The target is a MarR-type helix-turn-helix domain protein from the Terrabacteria group. Its binding site combines helical surfaces with an adjoining loop and mixes nonpolar patches with several arginines. The binder is a 91-residue minibinder. All structures described here are computer predictions, and every outcome is calculated from the modelled interface rather than measured.

Target sequence: MAELSKANTRRPGHLRLEGEVVGLSFRMQARLEAQFTELAAQCGLSAVQAKVLLQLPAGGATTMQALAGQLQYDASNLTGVVDRLESMGAVRRQPHPEDRRVKRVELTDDGRRMREAFWEKLTNRSGPLGRLNSRELISLRALLATAMRDPAG

Starting binder sequence: SKFTKKELEDVTLRIKILSQMKEEIQETLKKKKPSEFNFYELSAVKGFKDLFEELGELFGEERIMTLESEDLKEQYRGLKKFYKELKKLFS

Structure prediction before any mutation:
Amino acid sequence: MAELSKANTRRPGHLRLEGEVVGLSFRMQARLEAQFTELAAQCGLSAVQAKVLLQLPAGGATTMQALAGQLQYDASNLTGVVDRLESMGAVRRQPHPEDRRVKRVELTDDGRRMREAFWEKLTNRSGPLGRLNSRELISLRALLATAMRDPAG
Amino acid sequence: SKFTKKELEDVTLRIKILSQMKEEIQETLKKKKPSEFNFYELSAVKGFKDLFEELGELFGEERIMTLESEDLKEQYRGLKKFYKELKKLFS
Repeated sequence: MAELSKANTRRPGHLRLEGEVVGLSFRMQARLEAQFTELAAQCGLSAVQAKVLLQLPAGGATTMQALAGQLQYDASNLTGVVDRLESMGAVRRQPHPEDRRVKRVELTDDGRRMREAFWEKLTNRSGPLGRLNSRELISLRALLATAMRDPAG
Repeated sequence: SKFTKKELEDVTLRIKILSQMKEEIQETLKKKKPSEFNFYELSAVKGFKDLFEELGELFGEERIMTLESEDLKEQYRGLKKFYKELKKLFS
């Protein structure tokens, strides 16, 4: 599956451009992370708290173990985050119907509103992608989707 | 009613991005029920619906169906079908 790379070898301009785009991608990711953290703080949230709100399912509850796995966190790191969100009224814990020792986490209506408000700030043209017009964003999405596609075979 | 060069490029790009979004959402639907979607996934569904509606507002379905490319017209029909499906699933 690397055969297209080999067939397209020895184009120095292409290779320099790929390196330039790699560098820009790392810098863009860092700026997006900084923006995410700043906007979460404006909503009274840590970055991790905001990530939890975005990850929780639209309806129903999920287990702490599943949530930790989805976020790639240790479950011990997640307990305090969920405690804080619960104290803010954003989530609630419920016993698992089949095992009361297992706790499940579910968004409250207030949590859904907090999540929506945060997302609106994140996508309200205030960050680095806000400099792009609609056509440019559409083009960028298409290129990113192409680049992120799993290789065939 | 004929597409200018710029309009043809625009409608082609928009159909391409909607087709990519459709494929991504369909992959998620193979793994999860709508109630299990996280916010990123729900945002993608809303984004598809909004962009499909915008496509119709900008060009008009009847005008889109005058495109010379049979492939683009077939892709558009698939997008319209999927749009209706998403409205039912996420209503």

Initially, the binder's first helix lies along target I138, S139, R141 and A142. The following loop pairs its backbone with target A58 and G59, and the start of the second helix rests against target L54, R115 and W119. Each round makes one or more replacements in the template, the best binder so far, and is compared with it.

The first round, S35→E, leaves predicted affinity about the same, and the template is retained. This binder loop residue hydrogen-bonds to target A58 and G59 through backbone atoms, which glutamate supplies just as serine does.

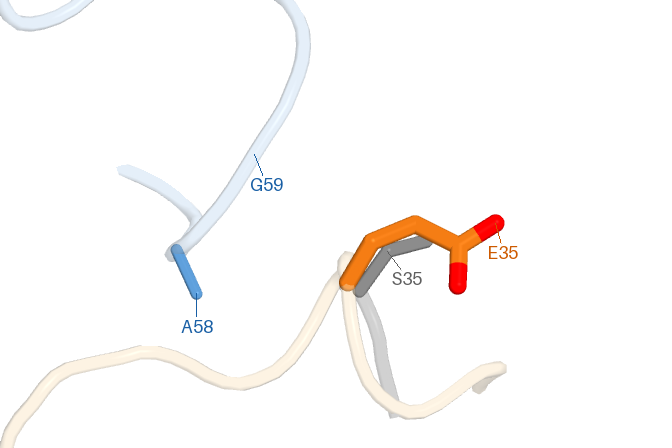
S35→E near target A58 and G59, with the old side chain in gray, the new one in orange and target residues in blue. The close-ups each come from a single predicted structure, whose polar contacts are dashed; the discussion ignores those that don't recur across predictions.

With E24→F, predicted affinity decreases. Glutamate on the binder's first helix forms a salt bridge with target R141, whereas phenylalanine finds no stable contact. The loss of that charge pair is the likely cost.

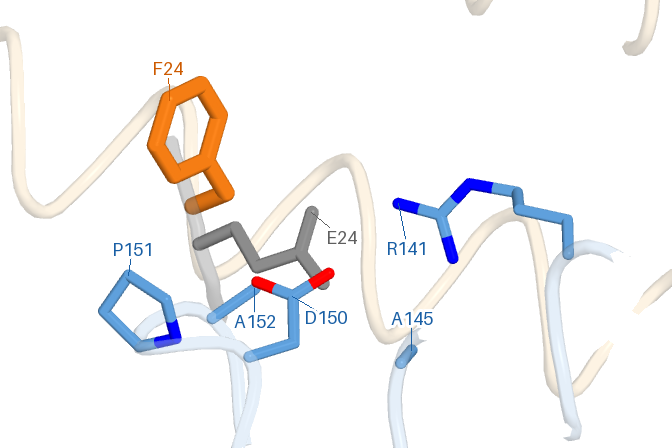
E24→F with target R141, A145 and nearby residues.

N38→F/F39→Y produces a large predicted loss. In the template, N38 lies against target Q55, while F39 opens the second helix, hydrogen-bonding to the backbone of target L54 and contacting L54, R115, E116 and W119. The variant cannot be placed reliably on the target, so its contacts offer no explanation, and neither replacement can be singled out.

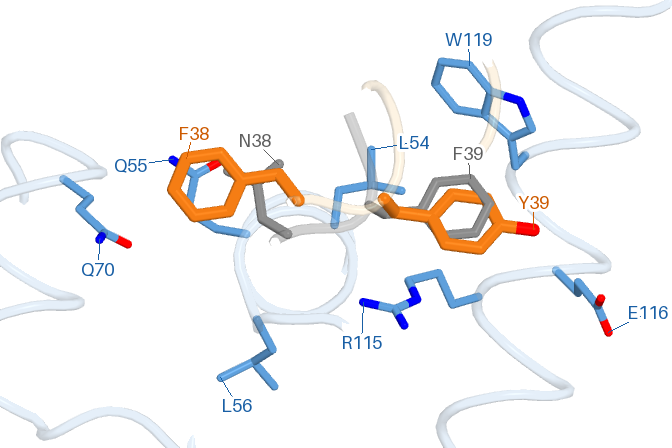
N38→F/F39→Y with target residues including L54, Q55, R115 and W119.

F37→L makes no appreciable difference to the calculation and is not adopted. Both residues form the same backbone hydrogen bond with target A58, suggesting that the aromatic ring adds little at this loop position.

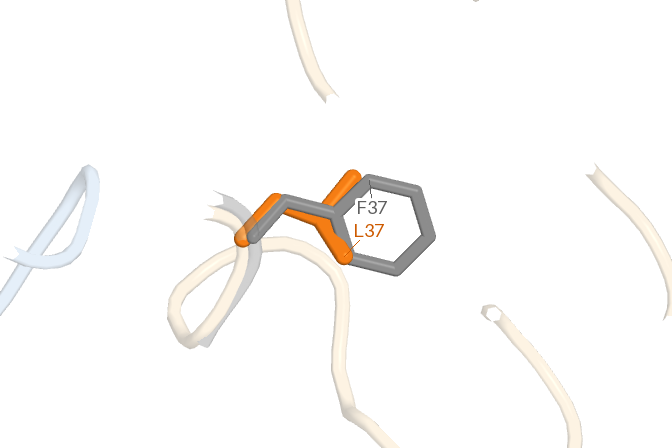
F37→L, with no target residue near enough to be drawn.

Y40→A is disfavored by the calculation. The tyrosine, in the second helix, lies against target L54 and W119, but alanine only grazes L54. Binder S35 also loses its hydrogen bond to target A58. A large side chain appears necessary to cover this hydrophobic patch.

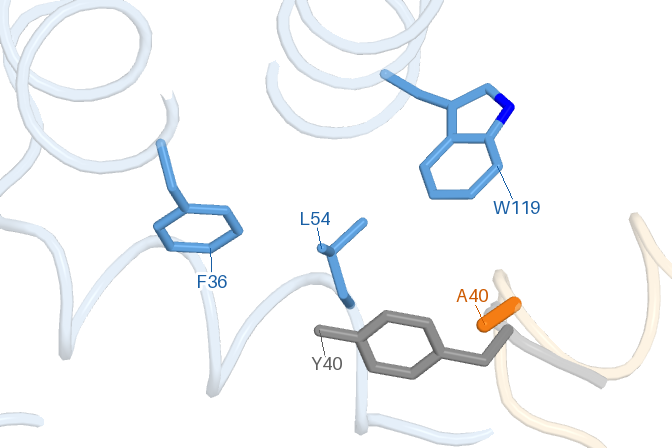
Y40→A with target F36, L54 and W119.

N38→F on its own gives a predicted loss. The ring contacts target P57 instead of Q55, and binder Y40 loses contact with target L54, so the added bulk may disturb the neighboring packing. The loss is smaller than with N38→F/F39→Y, implying that tyrosine adds a penalty, at least in that combination.

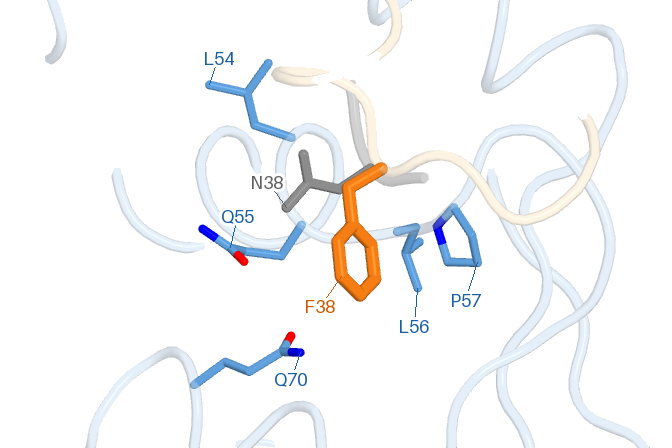
N38→F with target Q55, P57 and their neighbors.

Predicted affinity increases with K6→E/L42→E, and this variant becomes the template. In the second helix, E42 keeps leucine's contact with target A58 and adds a salt bridge to R115. In the first, E6 lightly touches target R135, where lysine had no stable partner. The gain comes despite lost contacts between binder S35 and target A58 and between binder S43 and target W119. Both replacements bring negative charge toward an arginine, and either could contribute.

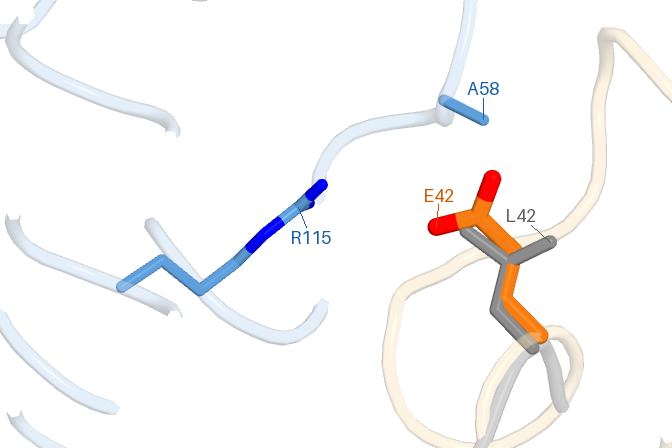
L42→E with target A58 and R115.

E42→H lowers predicted affinity, so the glutamate stays. Histidine still contacts target A58 but forms no salt bridge with R115, which supports the inference that the negative charge is what matters here.

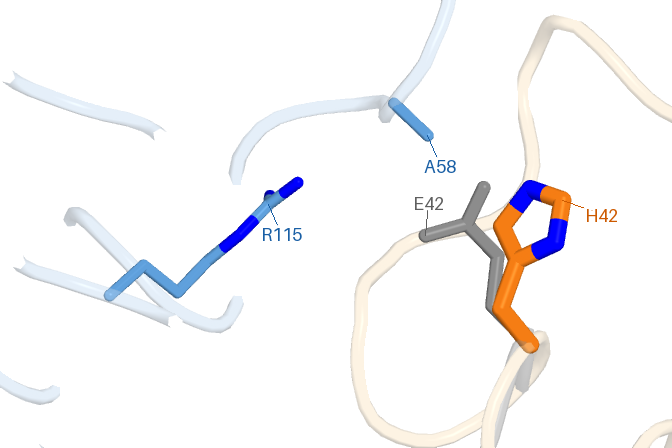
E42→H with target A58 and R115.

The calculation favors S35→T/F39→M, and both are carried forward. T35 restores the backbone hydrogen bond to target A58 alongside that to G59. M39 preserves phenylalanine's backbone bond to target L54 and its packing against L54, R115 and W119. Elsewhere, binder S43 now touches and hydrogen-bonds to target W119, and binder L51 reaches target I138. Flexible methionine may let the second helix settle more closely, although the two replacements are not separated.

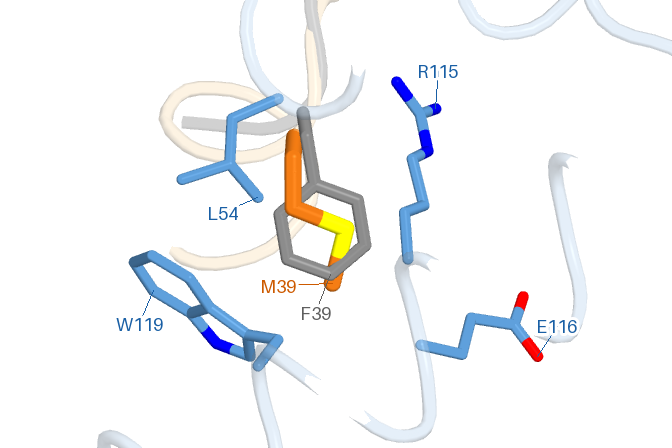
F39→M with target L54, R115, E116 and W119.

After T35→E, predicted affinity is essentially unchanged, and threonine is kept. The backbone bonds to target A58 and G59 persist, again suggesting that side-chain identity matters little here.

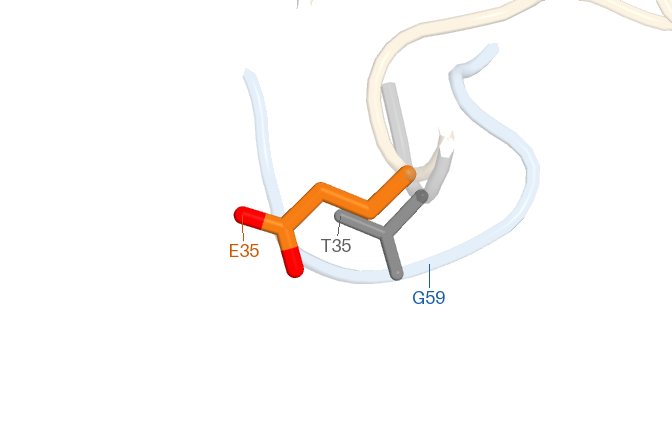
T35→E with target G59.

I17→S yields a predicted gain and enters the template. Isoleucine, in the first helix, packs against target R141 and A142, while serine only brushes these residues and I138. Binder Q20, however, gains a hydrogen bond to target T146. The smaller side chain may allow the helix to shift into a position that suits this bond.

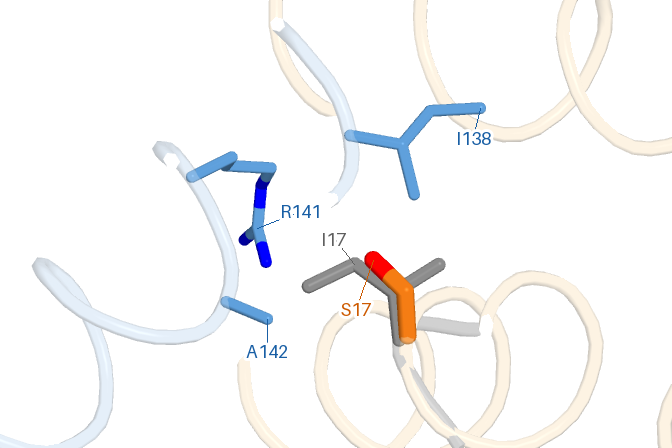
I17→S with target I138, R141 and A142.

For E24→P/E42→P, predicted affinity decreases sharply. The replacements remove the glutamates paired with target R141 and R115, and no dependable binding arrangement emerges. Proline also lacks the backbone amide hydrogen used in helical bonding, so distortion of either helix could compound the loss of charge.

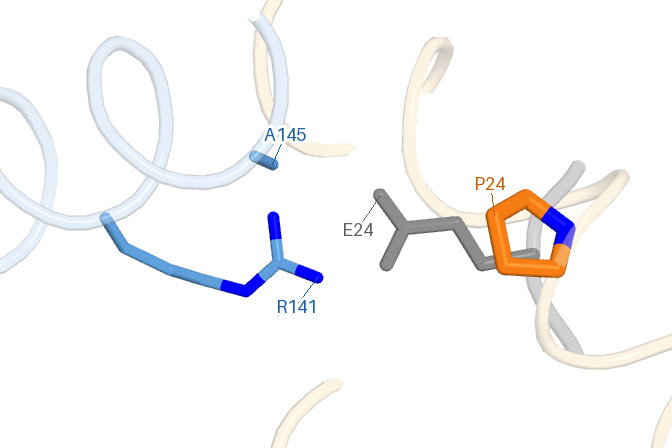
E24→P with target R141 and A145, the variant being superimposed on the earlier design's pose.

N38→V results in a predicted loss. Valine contacts target Q55 as asparagine does, and binder E9 and L13 even gain a salt bridge and a packing contact, respectively, with target R135. These contacts do not explain the outcome. Asparagine often caps the start of a helix, a role that neither valine nor phenylalanine fills well, and it may do so here.

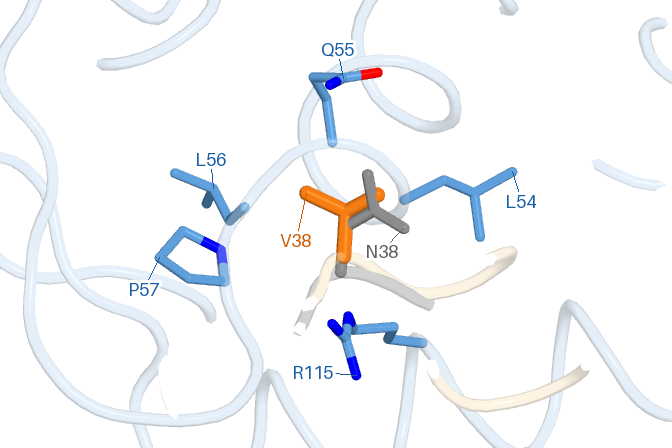
N38→V with target Q55 and nearby L54, P57 and R115.

R14→H is favored by the calculation and is retained. Both side chains pack against target I138 from the first helix, and binder Q20 gains a contact with target A142. Removing a positive charge near target R135 may reduce repulsion, though the contacts alone do not establish this.

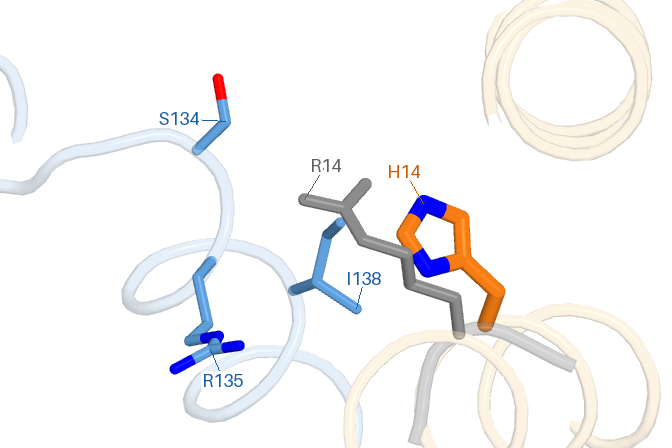
R14→H with target S134, R135 and I138.

Predicted affinity decreases with Q20→E. Glutamine hydrogen-bonds to target T146 and the backbone of A142, and rests against A142 and A145. Glutamate trades these interactions for a salt bridge with target R141, while binder E42 loses contact with target A58. Glutamine's amide can donate a hydrogen bond to a backbone carbonyl, which a carboxylate cannot, and the new charge pair apparently fails to compensate.

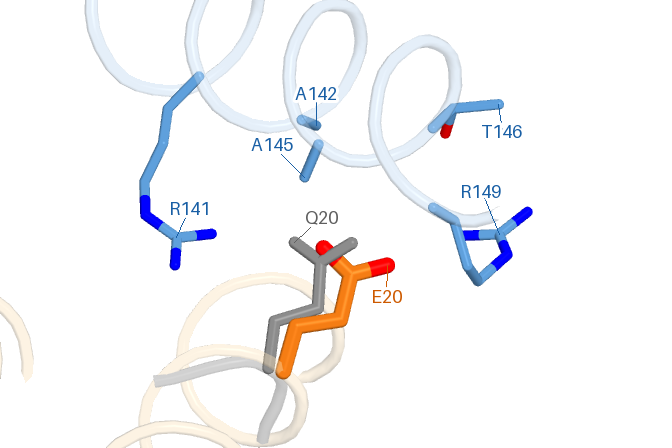
Q20→E with target R141, A142, A145, T146 and R149.

S17→V/Y40→F is neutral in the calculation, and the template stands. Valine packs against target I138 and A142, more fully than serine does, and phenylalanine keeps tyrosine's contacts with target L54 and W119. Unless the two effects cancel, position 17 tolerates a side chain somewhat smaller than isoleucine, and the hydroxyl at position 40 is dispensable.

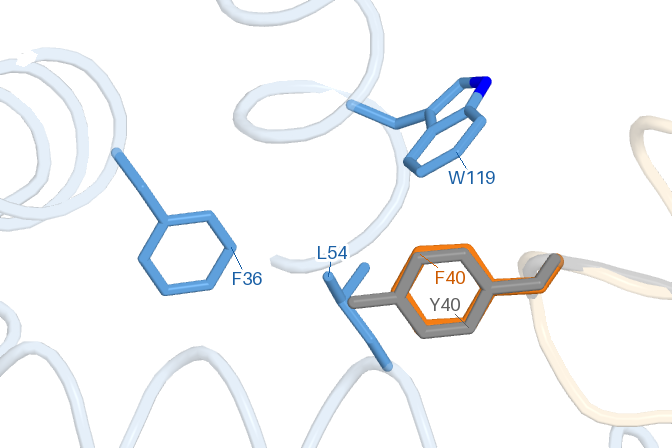
Y40→F with target F36, L54 and W119.

The calculation disfavors E36→L. The binder's loop glutamate only skims target P57, A58 and G59, whereas leucine packs against P57. Binder M39 gains a contact with target E116, but binder Q20 and E42 lose theirs with target A145 and A58, respectively. The new packing may pull the binder away from a better fit.

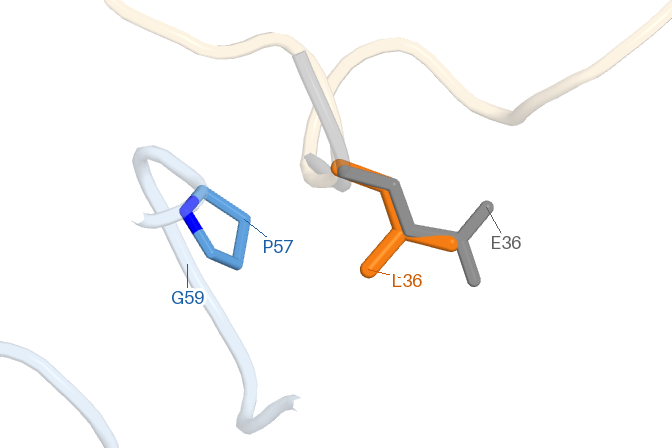
E36→L with target P57 and G59.

E36→F also brings a predicted loss. Phenylalanine likewise settles against target P57, binder Q20 again loses contact with target A145, and binder T35 loses its backbone bond to target A58. Both hydrophobic replacements thus appear to gain local contact at the expense of the wider interface.

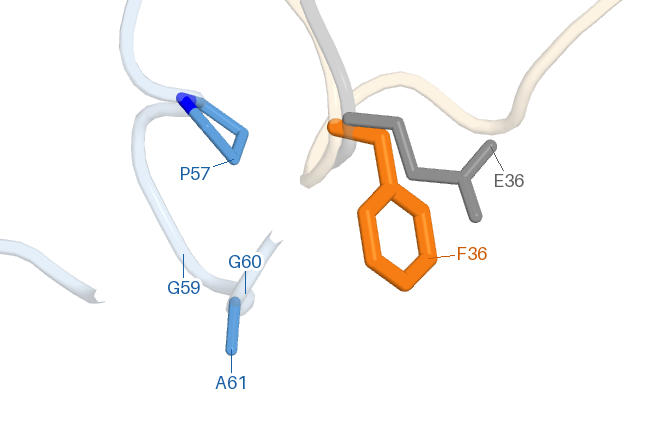
E36→F with target P57, G59, G60 and A61.

The best design overall is the template carrying K6→E/R14→H/I17→S/S35→T/F39→M/L42→E. It shows a large predicted gain in affinity over the starting binder, and its interface is modelled with confidence.

Final binder sequence: SKFTKEELEDVTLHIKSLSQMKEEIQETLKKKKPTEFNMYEESAVKGFKDLFEELGELFGEERIMTLESEDLKEQYRGLKKFYKELKKLFS

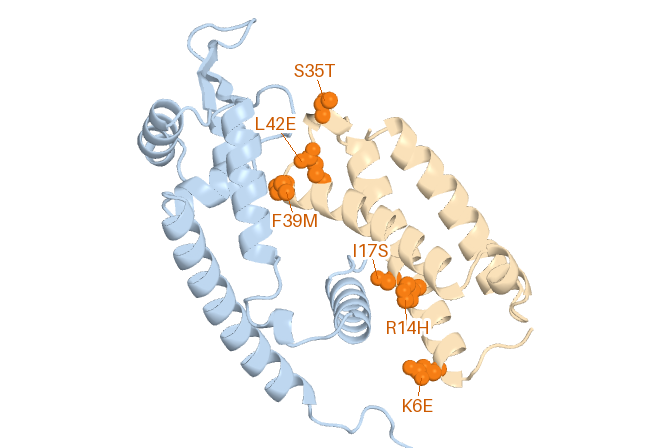
The whole final complex, with the target in pale blue, the binder in pale orange and side chains that differ from the start as orange spheres.

Against this target, the predictions favor acidic side chains facing the arginines. Binder E24 pairs with target R141 and binder E42 with target R115, and replacing either is disfavored. In the final model, binder E6 and D10 also form salt bridges with target R135. Along the first helix, binder L13 and H14 cover target I138, and binder M21 rests on target R141. The calculation prefers histidine to arginine at binder position 14, serine to isoleucine at 17, and a neutral glutamine at 20 to hydrogen-bond with target A142 and T146.

On the second helix, the predictions favor methionine at binder position 39, tested only together with T35, and an aromatic ring at 40 to cover target L54 and W119, with binder S43 hydrogen-bonding to W119. Binder positions 35 and 37 hold the target's A58–G59 loop through their backbones and tolerate the side chains tried. The changes to avoid, according to the predictions, are large hydrophobic residues at binder position 36, valine or phenylalanine in place of N38 (especially phenylalanine combined with Y39), truncation of Y40, glutamate at 20, and prolines in place of the helical glutamates at 24 and 42.